# Minibinder design against the protocadherin gamma-B6 cadherin domain

Target, a cadherin domain of human protocadherin gamma-B6: SRDEYRISLSENLPPGSPVLQVTATDQDEGVNAEINYYFRSTAQSTKHMFSLDEKTGMIKNNQSFDFEDVERYTMEVEAKDGGGLSTQCKVIIEILDENDNSPEI

Starting binder: MELKYSIERISEDEYMIYPYLKKEGKKSLEVKLPFLFKAKYVEKVLKRHGGIPTNKTIEEILKENGVFVEAYLDENGNVIIYAKNYYKYFQ

A model of the two together, with the target as the first chain:
Amino acid sequence: SRDEYRISLSENLPPGSPVLQVTATDQDEGVNAEINYYFRSTAQSTKHMFSLDEKTGMIKNNQSFDFEDVERYTMEVEAKDGGGLSTQCKVIIEILDENDNSPEI
Amino acid sequence: MELKYSIERISEDEYMIYPYLKKEGKKSLEVKLPFLFKAKYVEKVLKRHGGIPTNKTIEEILKENGVFVEAYLDENGNVIIYAKNYYKYFQ
């Protein structure tokens, strides 16, 4: 049961920006269960571009996106509890081209 | 299924607002989108609503600050989130 998320982001995000947060939910195991987050089977280019906080599930970009270089990143994130149960999702991040269709406000 | 919001104050002058789509299930992963705001833009709207951060109030904060978020499930049950910030200088 792996969910897939597709998210579109602006290429003008500064390095170190919060990009997304992955949070495990478990109705019966409680809010105090210790959950850790990991990248699974994720390309090295993606691991260079993004950092994942093992405790919070926060993902930040390590460097600025460049639409003309890479338009799409794919990552798999796994959450594990202390009992060995795990769940995972796939996240596809698409980079928006600021030069073509960015609104001017 | 509908967009939900959480909000937290992360410093003296800043809030983080997290739009997300809560998927029903016993064990699942939720993906949230963090939007950073200067406190004055958040508190302006909260003050009009008695300081209570309901989902409707948070949605108003997003709209007044040019943040647009849509989310839905596609035909295969995948979560699609489109997010755009017309006022990117608020981040």

Every structure and outcome here is computed, and none comes from a measurement.

1. L29F/V31R/K88F sharply decreases predicted affinity relative to the starting binder, which remains the baseline. The candidate cannot be placed reliably. Binder L29 normally nestles among target V22, A24 and T87 to C89, and binder V31 rests on target Y5 and L20. A ring and a charge probably suit this largely nonpolar patch poorly, while binder K88 is peripheral.

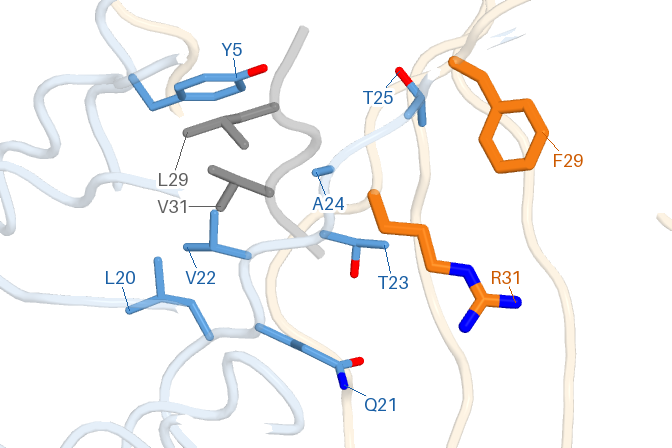
L29F/V31R overlaid on the baseline pose near target Y5, L20 and V22, with old side chains gray, new ones orange and target residues blue. Throughout, dashed lines are the polar contacts of just the one model drawn; only those that persist from model to model count as bonds in the text.

2. P34V/I80F comes out ahead in the prediction and becomes the baseline. Binder loop residue 34 keeps its contacts with target P18 to L20, adds target M58 and forms a backbone hydrogen bond with target V19. Proline lacks an amide hydrogen, so replacing it plausibly permits that bond. Binder F80 lies against target R6, as isoleucine does.

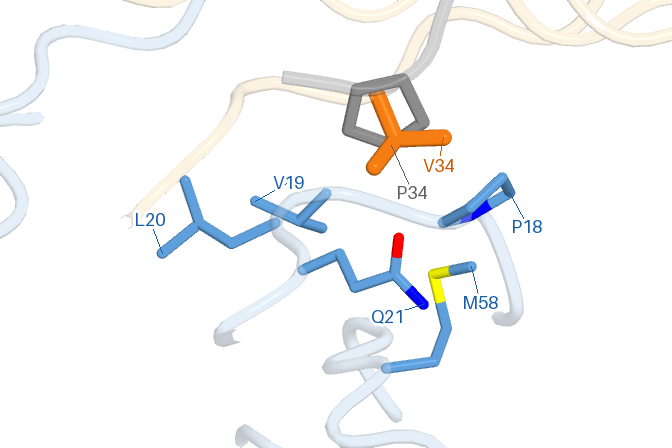
P34V beside target P18, V19, L20 and M58.

3. Predicted affinity increases with I81F/A83V/F90Y, and all three edits carry forward. Binder F81 retains backbone bonds to target R6 and S8 and covers target I7. Further along the strand, binder V83 newly reaches target L9 and bonds to target S10, while binder Y90 meets target P14. Extra nonpolar contact may help, though no edit is isolated.

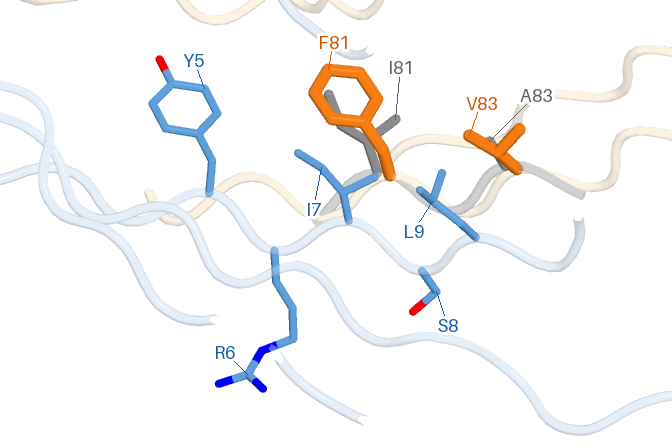
I81F/A83V along target Y5 to L9.

4. L29E/L36K is predicted to be strongly deleterious. No dependable pose emerges. In the baseline, binder L29 sits among target V22, A24 and A79, and binder L36 leans on target P18. Charged replacements would probably have to shed water without finding a compensating partner.

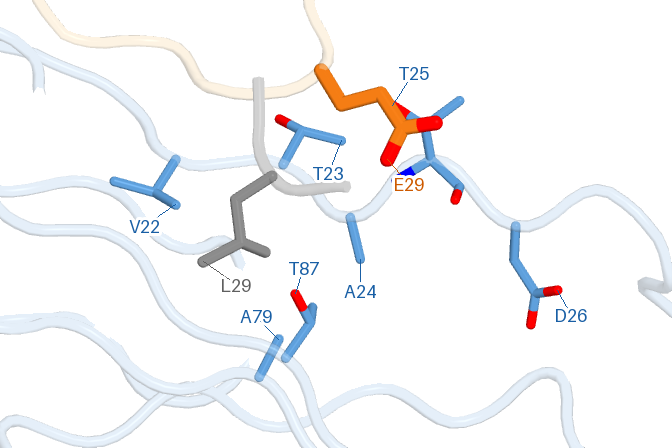
L29E overlaid on the baseline pose near target V22, A24 and A79.

5. L29F/F81G falls far behind in the prediction. The binder shifts, and its F29 loses target V22 and C89 and the bond to target Y5, moving toward target L85 and S86. Binder G81 has no side chain to cover target I7 and loses the backbone bond to target S8. Either loss could loosen the interface.

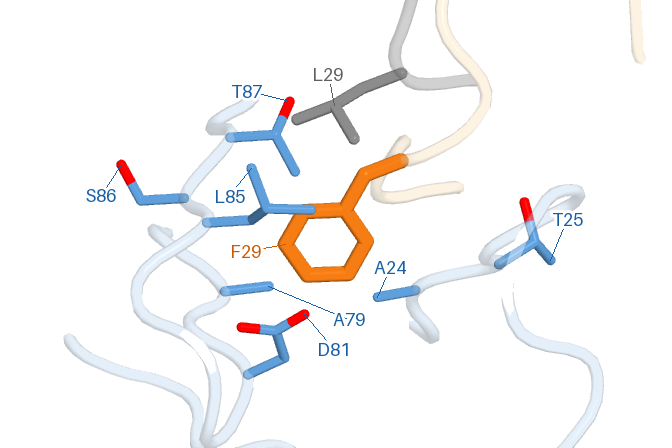
L29F near target A24, L85 and T87, with the old binder overlaid on the new pose.

6. With L33V/Y82N/V83H, predicted affinity decreases steeply. Binder V33 still reaches target I7, but binder N82 only grazes target S8. Binder H83 stays against target L9 yet loses the backbone pairing with target S8 and the bond to target S10, suggesting that the two polar replacements fray this strand pairing.

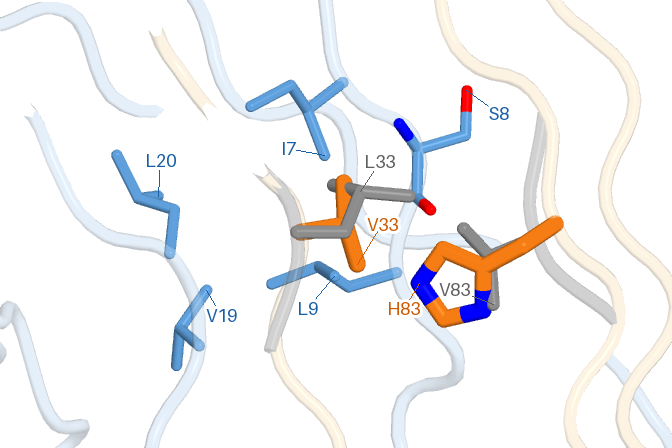
V83H/L33V beside target I7, S8 and L9.

7. L33R/K88N/Y90F comes out behind in the prediction. Binder R33 trades nonpolar contact with target I7 for a hydrogen bond to the backbone of target V19, probably a poor exchange. Binder F90 preserves the contact with target P14, and binder residue 88 has no lasting partner in either form.

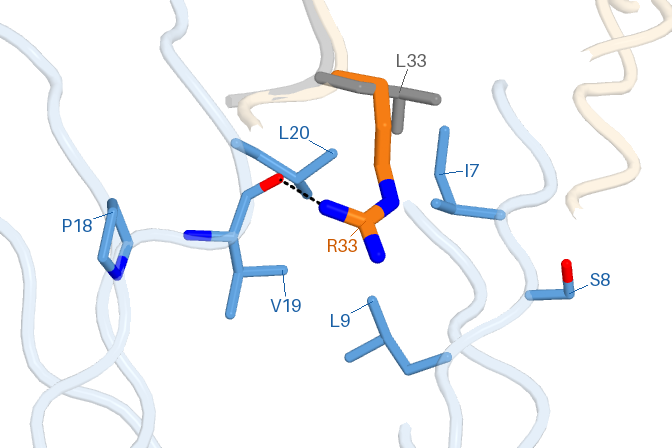
L33R near target I7, V19 and L20.

8. A large decrease in predicted affinity follows V31W/V34Y/V83F. The candidate has no trustworthy placement. The three binder valines normally fit against target Y5 and L20, target P18 to Q21, and target L9, respectively. Aromatic rings may be too bulky here to let the backbones meet.

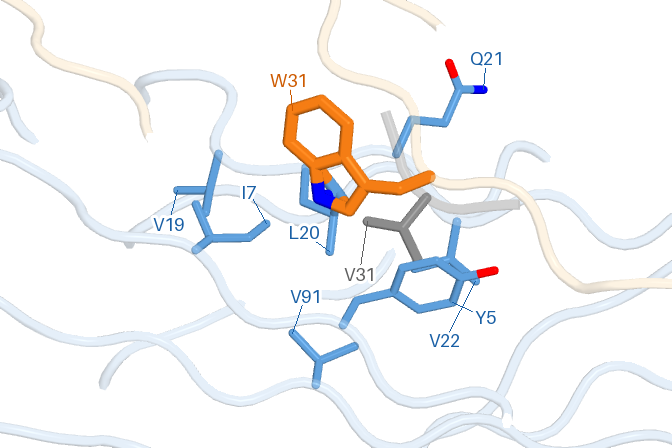
V31W among target Y5, I7 and L20.

9. L29M/K32L/F80Y is strongly deleterious in the prediction. Binder M29 gives up target A24 but reaches target Y37 and V77, while binder L32 and Y80 keep their partners, target Q21 and R6. Elsewhere, binder M16 leaves target P18 and M58, and binder K23 loses its salt bridge to target D3. The contacts do not clearly explain so large a decline.

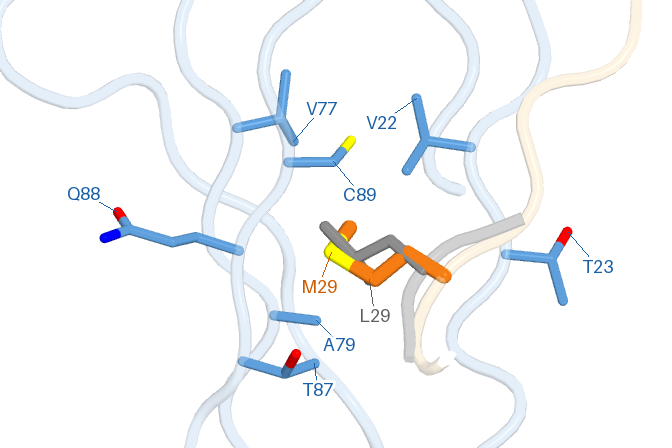
L29M among target V22, V77, A79 and C89.

10. K27Y/L29Y/V31Y greatly decreases predicted affinity. The pose shifts, with binder Y29 retaining only target A24 and T87, and binder Y31 moving from target Y5 and L20 to target V22 and C89. The rings seem unable to fit where the smaller aliphatic residues sit. Binder Y27 also forfeits a salt bridge to target D26.

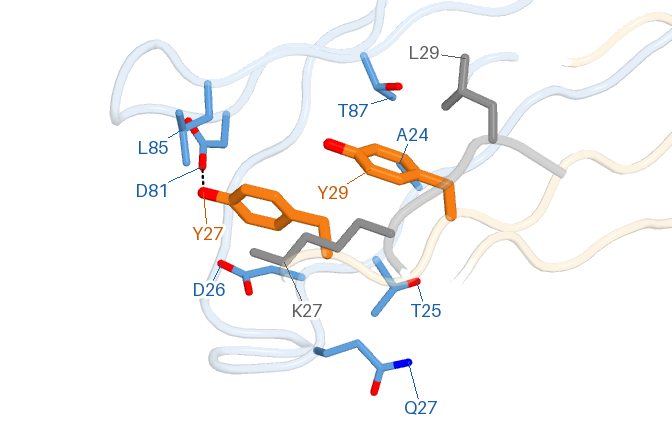
L29Y/K27Y near target A24, D26, D81 and T87.

11. The prediction puts S28R/E30L/N85M far behind the baseline. No convincing complex forms. Binder S28 and E30 normally pair with target T25 and T23 through the backbone, and binder N85 touches target E11. All three polar residues have polar neighbours, which may disfavor leucine and methionine, but the cause is unresolved.

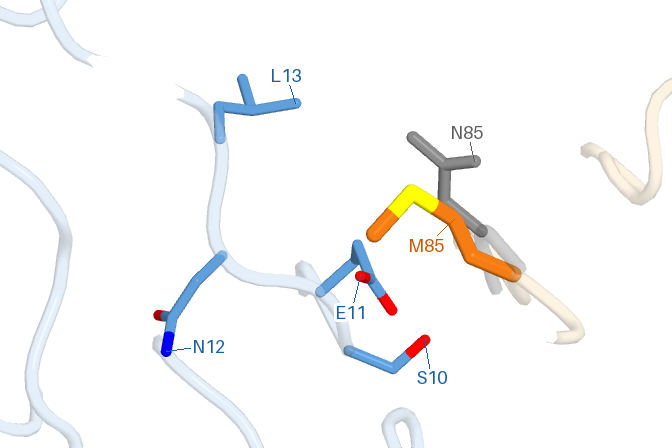
N85M overlaid on the baseline pose near target S10, E11 and N12.

12. S28K/V34A/F80I is predicted to be beneficial and becomes the baseline. Binder K28 and A34 preserve backbone bonds to target T25 and V19, and the restored binder I80 still meets target R6. Alanine covers less surface, but binder Y18 now reaches target Q21 and M58, perhaps using the vacated room. Binder N85 adds a backbone bond to target S10.

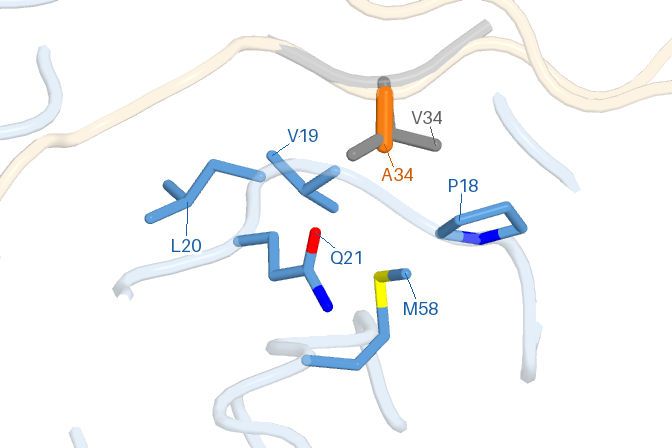
V34A beside target V19, L20, Q21 and M58.

13. Predicted affinity decreases sharply with K28W/V31D. The binding pose is uncertain. Binder D31 would put a carboxylate against target Y5 and L20, a likely penalty on a hydrophobic surface. Binder residue 28 holds target T25 through its backbone, although tryptophan could also interfere.

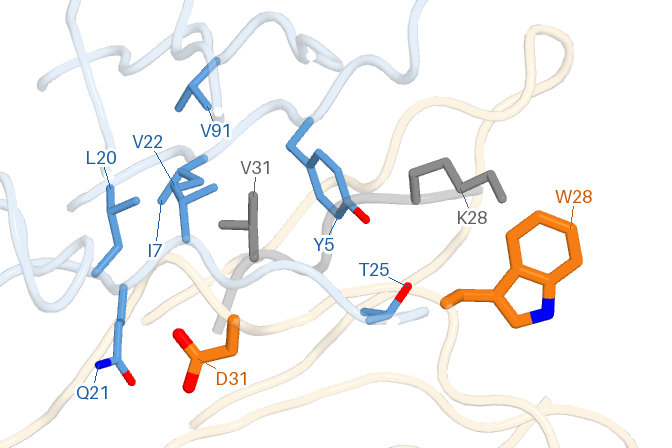
K28W/V31D overlaid on the baseline pose near target Y5, L20 and T25.

14. Y18R/K27S/N78D comes out far behind in the prediction. The binder docks differently, with its R18 bonding to target T23 instead of covering target Q21 and M58. Binder D78 leaves target E4 for the start of the chain, close to the negative target D3. Lost aromatic packing and charge repulsion may both contribute.

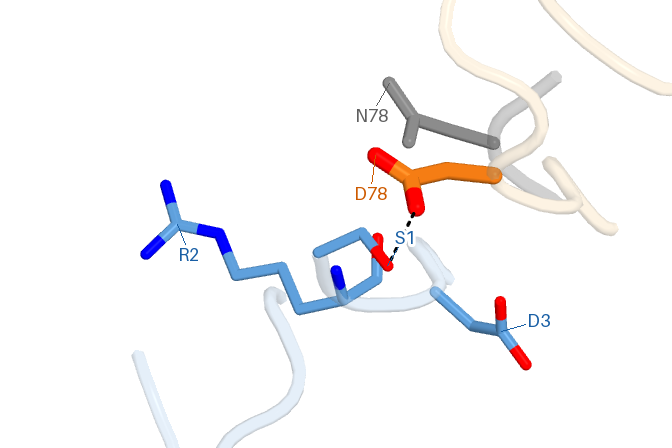
N78D near target S1, R2 and D3, with the old binder overlaid on the new pose.

15. K27Y/F81I/Y86T is predicted to be neutral, so the baseline stays. Binder I81 matches phenylalanine in covering target I7 and pairing with target R6 and S8, suggesting that either hydrophobic residue serves. Binder loop residues 27 and 86 make little contact before or after.

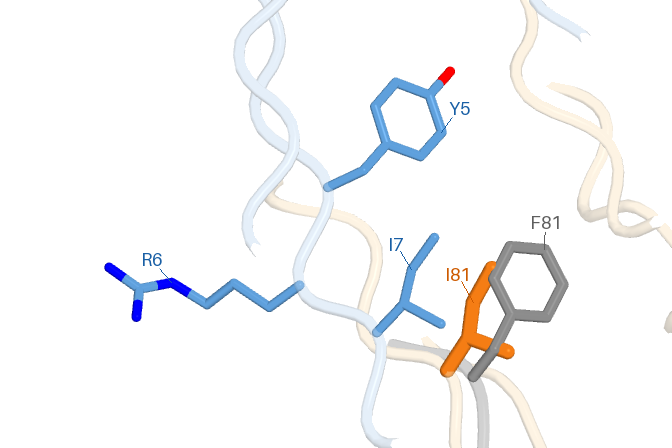
F81I beside target Y5, R6 and I7.

16. K32S/A34F/V83M brings a large decrease in predicted affinity. The candidate finds no reliable pose. In the baseline, all three binder positions form backbone bonds, to target Q21, V19, and S8 and S10, respectively. Larger side chains at 34 and 83 may hold the chains apart.

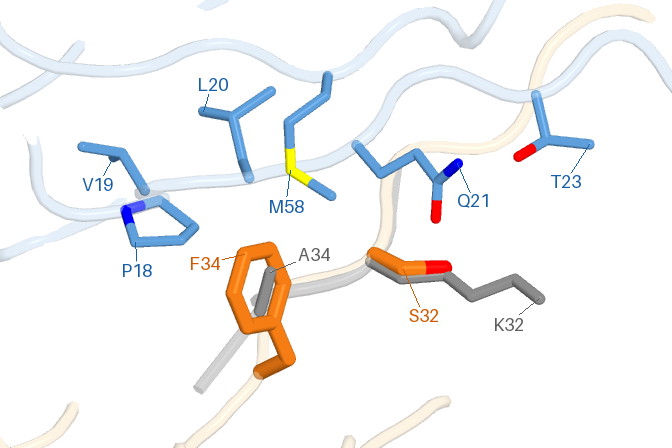
A34F/K32S near target V19, Q21 and M58.

17. K28R/F81R is predicted to be highly deleterious. Binder R28 gains a salt bridge to target D3, but the pose shifts, and binder R81 loses target I7 and both backbone bonds. Neighbouring binder residues 78, 79 and 82 also lose contacts, suggesting that a charge at 81 peels the strand away.

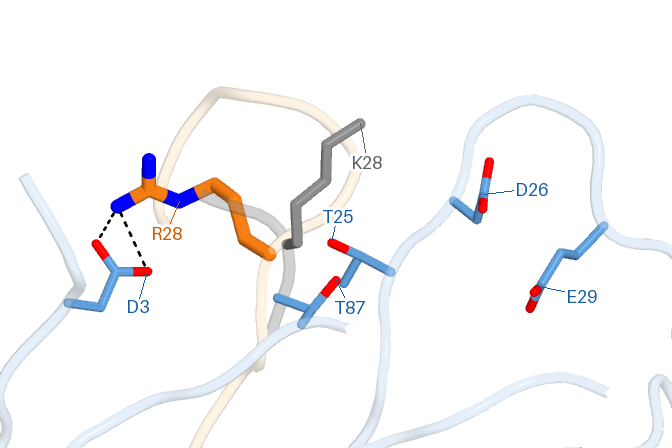
K28R near target D3, T25 and D26.

18. A34L/K84N lands far behind in the prediction. Binder L34 touches more of the target but loses the backbone bond to target V19, and binder Y18 loses target Q21 and M58. Crowding by leucine seems the likelier cause, since binder residue 84 hardly engages the target in either form.

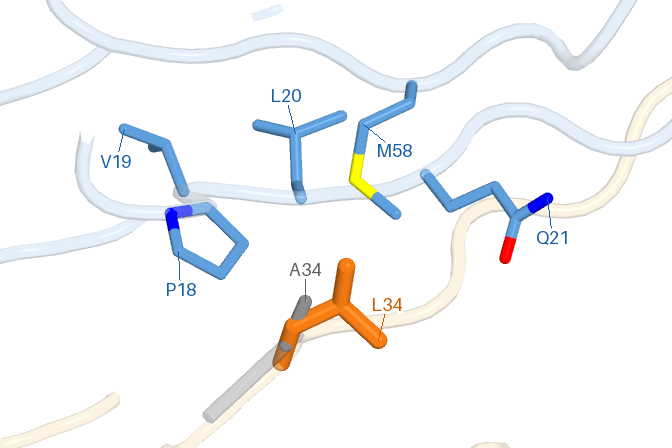
A34L beside target P18, V19, Q21 and M58.

19. With A34V/V83L, predicted affinity decreases greatly. Binder V34 keeps its bond to target V19, although binder Y18 again loses its contacts. Binder L83 only brushes target S8 and L9, and the backbone pairing of binder residues 83 and 85 disappears. Because earlier baselines tolerate V34, V83L is the stronger suspect.

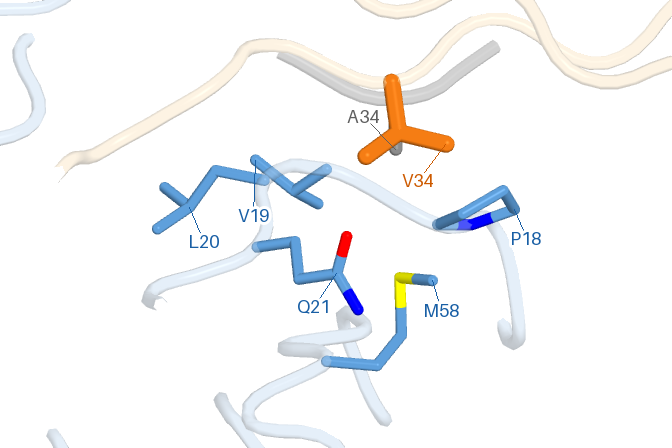
A34V beside target P18, V19, L20 and M58.

Candidate 12 is the best design overall, far ahead of the start in the prediction and with a confidently modelled interface. Its net edits are S28K/P34A/I81F/A83V/F90Y.

Final binder: MELKYSIERISEDEYMIYPYLKKEGKKKLEVKLAFLFKAKYVEKVLKRHGGIPTNKTIEEILKENGVFVEAYLDENGNVIFYVKNYYKYYQ

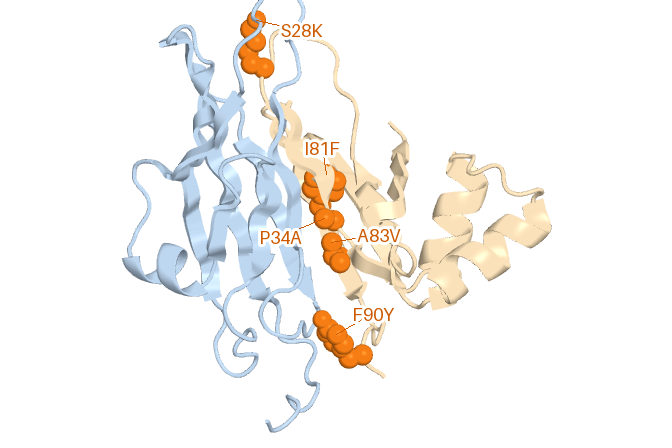
The final complex, with the target pale blue, the binder pale orange and side chains that differ from the start as orange spheres.

The predictions favor a binder that pairs backbones with two target stretches: binder residues 28 to 34 along target T25 to V19, and binder residues 79 to 85 along target R6 to S10. In the first, they favor leucine at 29 among target V22, A24 and C89, valine at 31 against target Y5 and L20, and leucine at 33 against target I7. Binder position 34 suits a small residue with a free backbone NH, and alanine appears to leave room for binder Y18 to cover target Q21 and M58. In the second, they favor isoleucine or phenylalanine at 81 over target I7 and valine at 83 against target L9.

The changes to avoid, as inferred from combined edits, are charges at binder positions 29, 31, 33 and 81, aromatic rings at 29 and 31, glycine at 81, and side chains larger than valine at 34 and 83.